Mutations in a minibinder against a sigma-70 family sigma factor

The target was a sigma-70 family RNA polymerase sigma factor from the Terrabacteria group.

Target sequence: MNDAEYAQVVVMFEELASLPGGDARCERLRTQLIESCLPLTRHIALRYRGRGQAHEDLVQAASVGLVSAVNRFDLAKGKDFLAFAIPTMMGEVRKHFRDRGWD

Starting binder sequence: EDEVVVLILIRDRGKHSYREVFMSPSKARRYVKEIIREVKRENPDIRKSVIYIPDDSLYIIILKHKDLEVVIIILAPPDELEEILQ

Here is the predicted structure of the unmutated complex.
Amino acid sequence: MNDAEYAQVVVMFEELASLPGGDARCERLRTQLIESCLPLTRHIALRYRGRGQAHEDLVQAASVGLVSAVNRFDLAKGKDFLAFAIPTMMGEVRKHFRDRGWD
Amino acid sequence: EDEVVVLILIRDRGKHSYREVFMSPSKARRYVKEIIREVKRENPDIRKSVIYIPDDSLYIIILKHKDLEVVIIILAPPDELEEILQ
């Protein structure tokens, strides 16, 4: 992800916050937001490499967290999206390890 | 020694910027300290907050003053995070 891409993420969250609930544009914006932030899931997955789970499985777990973060993020609370999303994605990866009964 | 990722998010007078940098843990420590030092030099009254999430070994550094906010997120292997921030 580069600087221009993150600037668009911010704009899309601002647009999303301006729309009424149930507007069809909301789902398109959420999809675009998730797609724009997918590279971050690879950064999260790399943090847990070498612990016996396949890289793509970790990316998938982090993506669950990303989707959750996009759906739950509240722009009005004044917090940066990534400061909210990163812990959320890491939480899903840790849950993935617990659910697999690993060790 | 694996590389870490440093994410730097800046909001300045309504303008947003984003940077991600891959570097060794020792270089990351120097890099983060230099960013903090420079930001404090230019903004002597800036407030620094550190958020440490023990279960994830995650550090988030927030430097905030008026219309300026700098957020630094360090994605490091758990064992190396403390070294970076010393």
């Amino acid at each position: 992800m580069n600087d221009a891409e993150y600037a668009q993420v911010v704009v899309m969250f601002e647009e999303l916050a301006s729309l009424p609930g149930g507007d069809a544009r909301c789902e398109r914006l959420r999809t675009q937001l998730i797609e724009s932030c997918l590279p971050l899931t690879r950064h999260i997955a790399l943090r847990y490499r070498g612990r016996g789970q396949a890289h793509e499985d970790l990316v998938q777990a982090a993506s669950v967290g990303l989707v959750s973060a996009v759906n739950r993020f509240d722009l009005a609370k004044g917090k940066d999206f990534l400061a909210f999303a990163i812990p959320t994605m890491m939480g899903e990866v840790r849950k993935h390890f617990r659910d697999r009964g690993w060790d | 020694e694996d590389e870490v990722v440093v994410l730097i998010l800046i909001r300045d007078r309504g303008k947003h910027s984003y940077r991600e940098v891959f570097m060794s843990p020792s270089k990351a420590r120097r890099y983060v300290k230099e960013i903090i030092r420079e930001v404090k030099r230019e903004n002597p009254d800036i407030r620094k907050s550190v958020i440490y999430i023990p279960d994830d070994s995650l550090y988030i550094i927030i430097l905030k003053h008026k219309d300026l906010e700098v957020v630094i997120i360090i994605l490091a292997p758990p064992d190396e995070l403390e070294e970076i921030l010393q």

All structures and binding effects described here come from computation rather than measurement.

1. V5Q+I60R lowered predicted affinity, and the starting sequence remained the parent. Binder strand residues V5 and I60 had only grazed target H43 and A83, respectively, and the variant could not be placed reliably. A charged arginine may be unsuitable beside nonpolar A83, although neither mutation was tested alone.

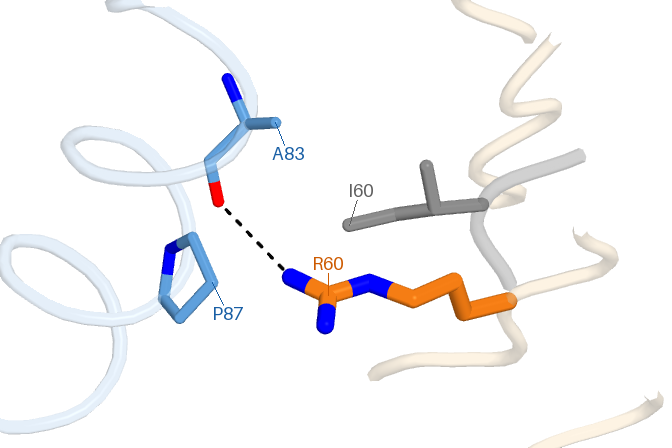
I60R near target A83 and P87, with the old side chain gray, the new one orange and target residues blue. The close-ups each come from a single predicted structure, whose polar contacts are dashed; a bond that most other predictions lack is treated as absent in the text.

2. D55L was predicted to strengthen binding and was carried forward. This loop position packed against target R94 before and after, so leucine may suit the arginine's aliphatic stem. Binder D2 and E80 also gained contacts with target R49, and binder L75 with target H43, while binder L58 lost target I86.

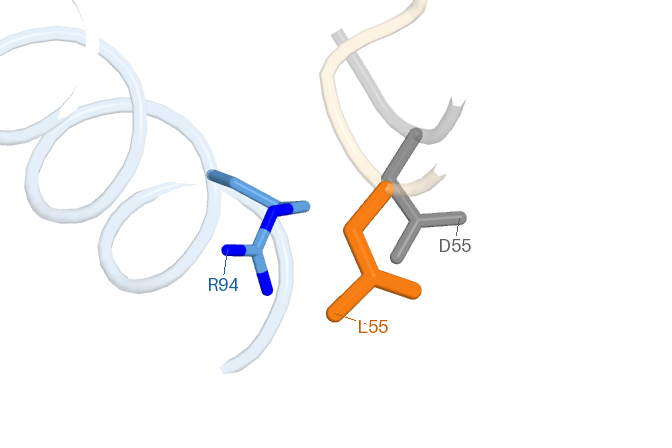
D55L beside target R94.

3. Predicted affinity was lower with P77T, which was dropped. The loop proline had packed against target R49, whereas threonine merely brushed target R47. Despite new contacts nearby, binder D2 lost packing on target R49, and binder V5 and E20 on target H43. Proline's rigidity may have helped position the loop.

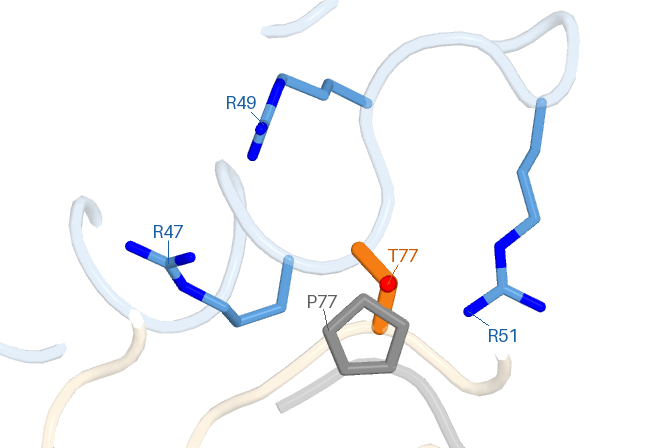
P77T with target R47, R49 and R51.

4. R11Y+Y18R was expected to reduce affinity sharply and was discarded. No dependable complex was obtained. Binder R11 had scarcely reached target G78, but strand residue Y18 had packed against target M1, N2, Y6 and L82 and made a backbone hydrogen bond to D3. Losing that well-surrounded ring is the likelier cause.

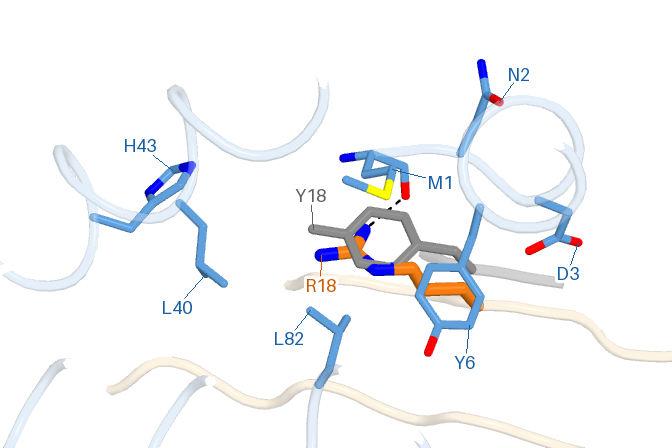
Y18R among target M1, N2, D3, Y6 and L82.

5. R11Q+I73F was predicted to weaken binding, leaving the parent sequence unchanged. Position 11 stayed marginal to target G78. At strand position 73, isoleucine had packed on target L82 and I86, while phenylalanine met A83, I86 and P87. Binder L9 lost target Y6 and binder V5 lost target H43, suggesting that the larger ring displaced the sheet.

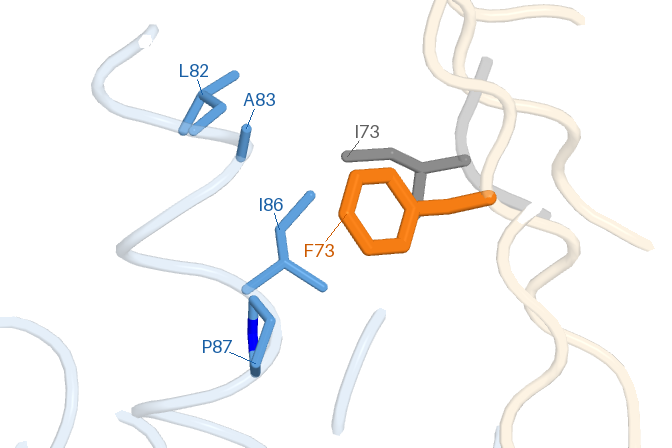
I73F with target L82, A83, I86 and P87.

6. I53T+S57N+E69K gave lower predicted affinity and was not kept. Binder position 53 lost its packing on target P87, and position 57 its backbone hydrogen bond to target R47. The introduced K69 formed a salt bridge with target D80, which apparently did not offset the losses.

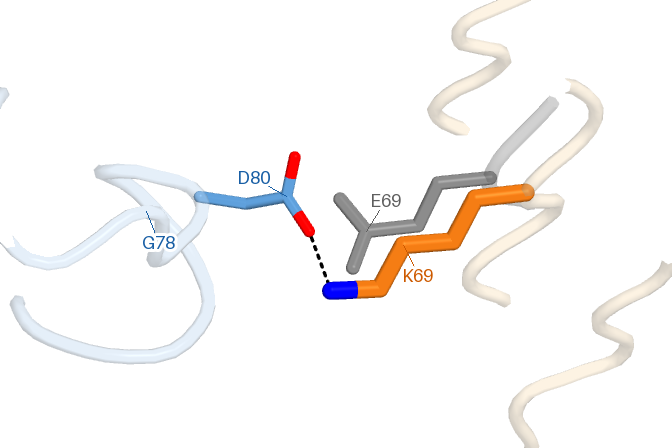
E69K near target G78 and D80.

7. Predicted affinity was much lower for E20L+E80F, which yielded no credible pose and was set aside. Binder strand residue E20 had packed against and hydrogen-bonded to target H43, and helix residue E80 had formed a salt bridge with target R49. Neither nonpolar replacement could supply those polar interactions.

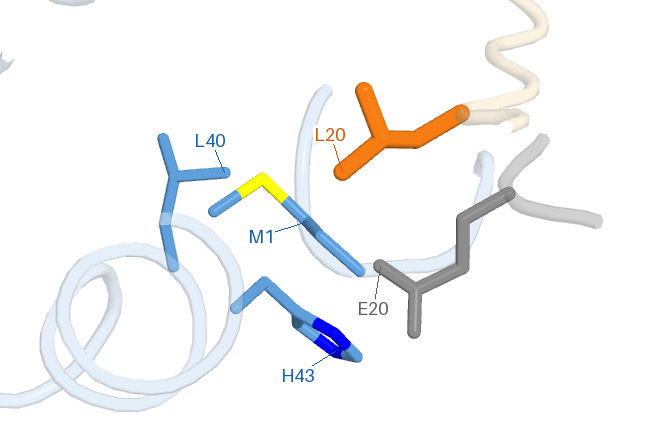
E20L with target M1, L40 and H43.

8. H16Y+L55E+D56L was expected to enhance affinity and became the parent sequence. On the binder's second strand, Y16 extended the histidine's packing on target V10 to Y6 and A7. In the loop, E55 made a backbone hydrogen bond to target R94. Binder L56 gave up the aspartate's salt bridge with R94, but kept the backbone bond to target R47 and packed on P87 as well as M90. Broader nonpolar contact plausibly helped, though the individual contributions were not separated.

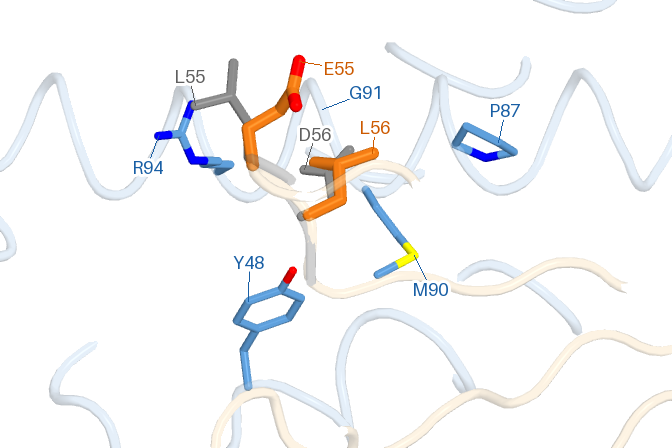
D56L and L55E near target P87, M90 and R94.

9. With E1G+S17I, predicted affinity was higher, and both mutations were retained. Before and after, the binder's first residue lay at the fringe of target R49, and position 17 at the fringe of target D3 and Y6. The contacts therefore did not explain the gain, although isoleucine generally favors strands more than serine does.

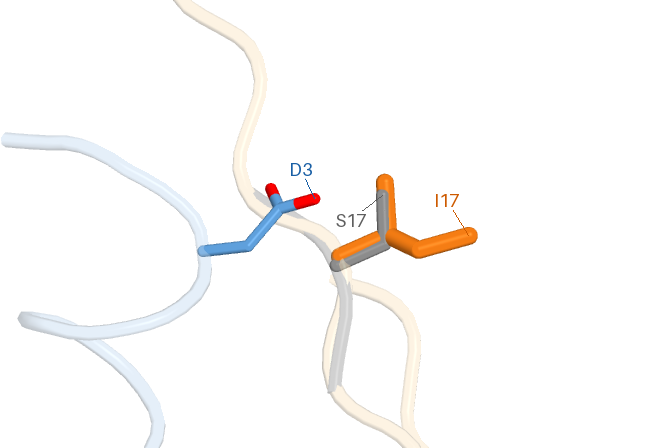
S17I beside target D3.

10. E55S+L56I+A76G was predicted to weaken binding greatly and was rejected. Binder S55 made a backbone hydrogen bond to target R94, and I56 preserved the leucine's packing on target P87, M90 and R94. However, loop positions 56 and 76 both lost their backbone bonds to target R47. Branching near the backbone at 56 or added flexibility at 76 may have disturbed the geometry.

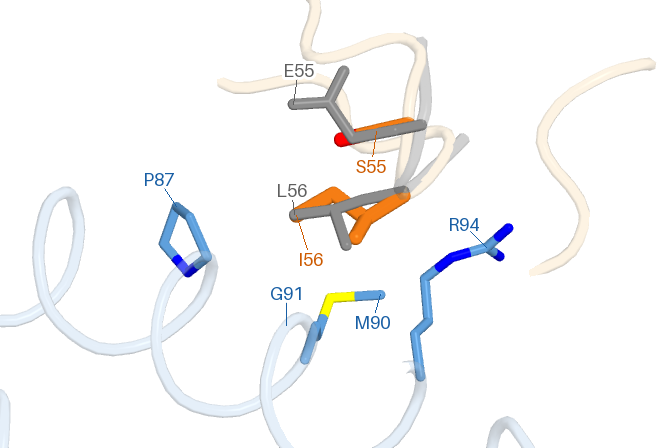
L56I and E55S with target P87, M90, G91 and R94.

11. E55G+L58V markedly lowered predicted affinity, and the parent sequence stood. The variant had no reliable bound arrangement. Binder E55 had only light contact with target R94 in this parent, whereas strand residue L58 packed on target P87 and M90. Valine may have been too short for that patch, or glycine may have loosened the loop.

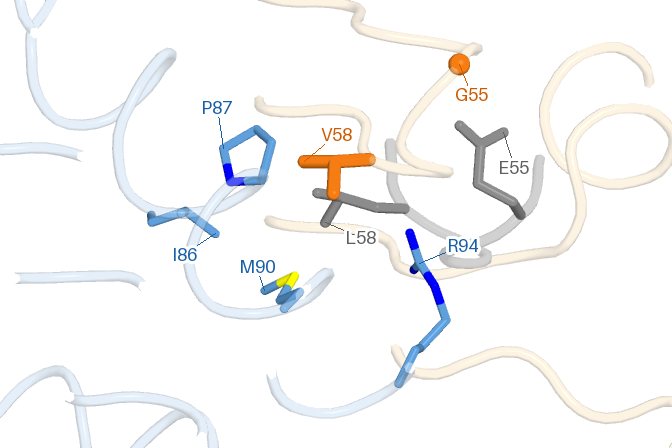
L58V and E55G near target I86, P87, M90 and R94.

12. E69R+L75I was expected to reduce affinity substantially and was not adopted. Binder E69 had sat close to the like-charged target D80, and arginine instead hydrogen-bonded to the backbone of target G78 and K79. Strand position 75 moved from target H43 and I44 to M90, indicating a shifted pose. Binder L56 and S57 lost their backbone bonds to target R47, and binder Y18 lost target L82, which new contacts elsewhere apparently did not make up for.

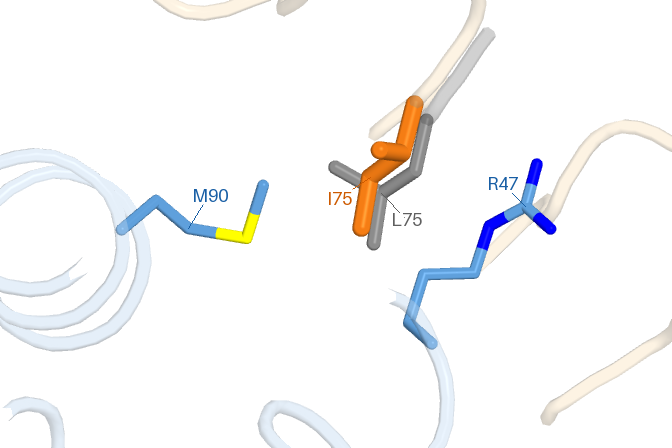
L75I with target R47 and M90, the parent binder superposed on the variant's pose.

13. I73F alone gave far lower predicted affinity and was discarded. Phenylalanine touched target L82 and A83 in addition to I86, which isoleucine had already contacted. Meanwhile, binder L9 lost target L82, and binder I60 lost target A83 and P87. As in variant 5, the ring seemed to gain contacts at the expense of its neighbors.

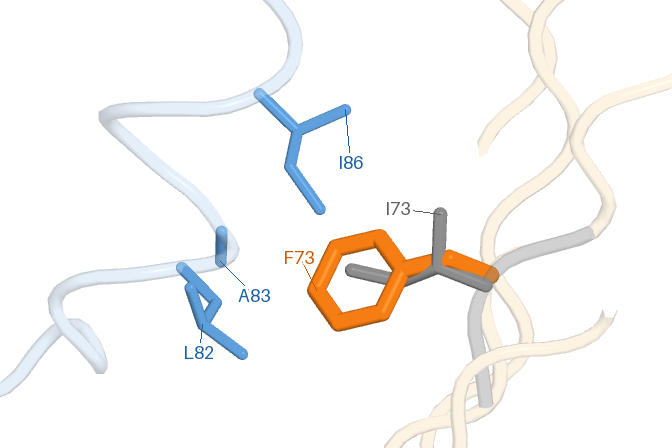
I73F against target L82, A83 and I86.

14. L9V+F22M was predicted to strengthen binding, and the variant replaced the parent sequence. Binder V9 kept the packing on target Y6 and L82 and added D80, while M22 packed on target L46 instead of H43. Binder L7 gained target L82 and I86, and binder L58 regained I86, although binder S57 lost its backbone bond to target R47. The less bulky side chains may have let the sheet settle closer.

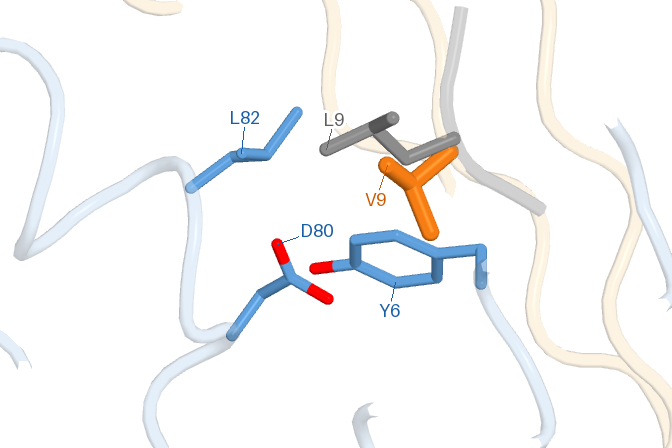
L9V with target Y6, D80 and L82.

15. Predicted affinity fell steeply with E55R, which was dropped. Binder E55 had made a backbone hydrogen bond to target R94, and the variant gave no trustworthy pose. Since uncharged leucine had been accepted here, repulsion between the arginines is a likelier explanation than loss of the negative charge.

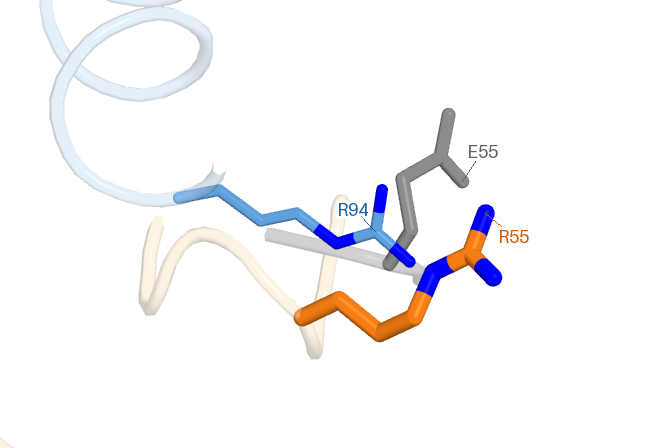
E55R near target R94, with the variant superposed on the parent's pose.

16. E55D+A76Y+P77Y was expected to reduce affinity considerably and was not kept. Binder D55 retained the backbone bond to target R94, though binder L56 stopped packing on that residue. Position 76 lost its backbone bond to target R47, and Y77 lacked even the proline's faint contact there. The bulky rings probably distorted this loop.

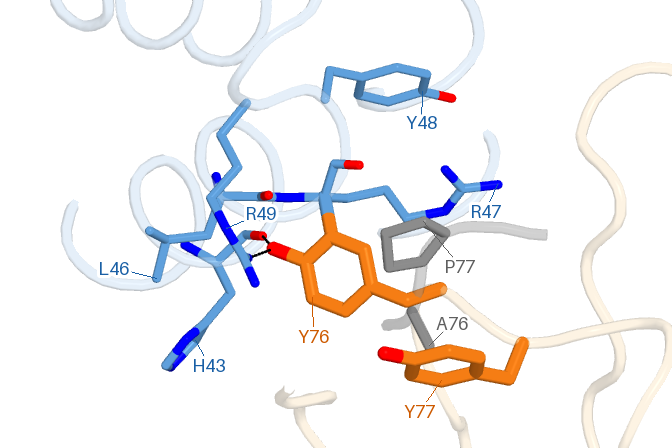
A76Y and P77Y near target H43, L46, R47, Y48 and R49.

17. L7E+L56K was predicted to weaken binding severely and was rejected, with no convincing complex obtained. Binder L7 had packed on target L82 and I86, and binder L56 on target P87, M90 and R94. Both mutations put charge against largely nonpolar surfaces, and the lysine may also have been repelled by R94.

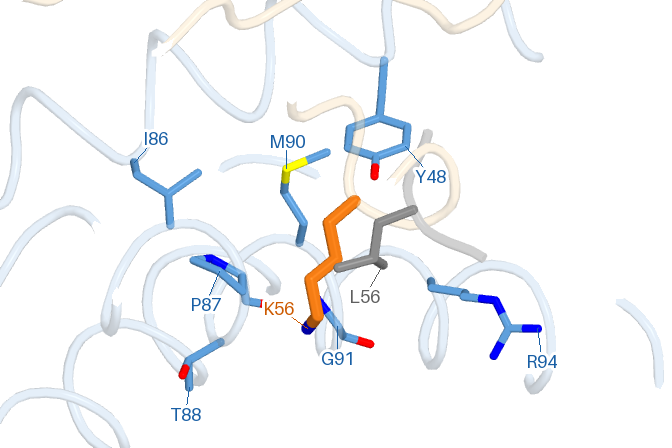
L56K near target P87, M90 and R94, with the variant superposed on the parent's pose.

The best design was variant 14, which carried E1G+L9V+H16Y+S17I+F22M+D55E+D56L relative to the start. Its predicted affinity was much higher than that of the starting binder, and its interface was modelled with confidence.

Final binder sequence: GDEVVVLIVIRDRGKYIYREVMMSPSKARRYVKEIIREVKRENPDIRKSVIYIPELSLYIIILKHKDLEVVIIILAPPDELEEILQ

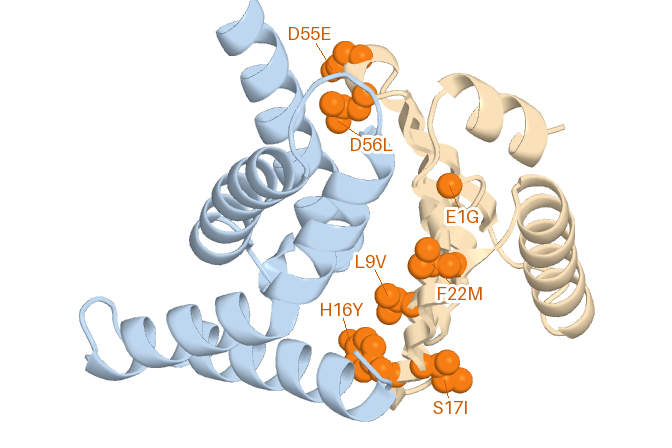
The final complex, with the target pale blue, the binder pale orange and side chains that differ from the start shown as orange spheres.

Overall, the predictions favored a binder sheet presenting aliphatic side chains to target L82, A83, I86, P87 and M90, through binder V9, L7, I53, L56, L58, I60 and I73. Tyrosines at binder 16 and 18 covered the target's N-terminal region around Y6. Binder E20 offered a hydrogen bond to target H43, with L75 packing on H43 and I44 and M22 on L46. The loops favored L56 and a small A76, both making backbone bonds to target R47, together with proline at 77 and glutamate or leucine at 55 beside target R94.

Single mutations argued against phenylalanine at binder 73, arginine at 55 and threonine at 77. Combined mutations suggested, less directly, avoiding charge at 7 or 60, lysine at 56, smaller residues at 53 or 58, replacement of Y18 or E20, and loop changes that break the backbone bonds from 56 and 76 to target R47.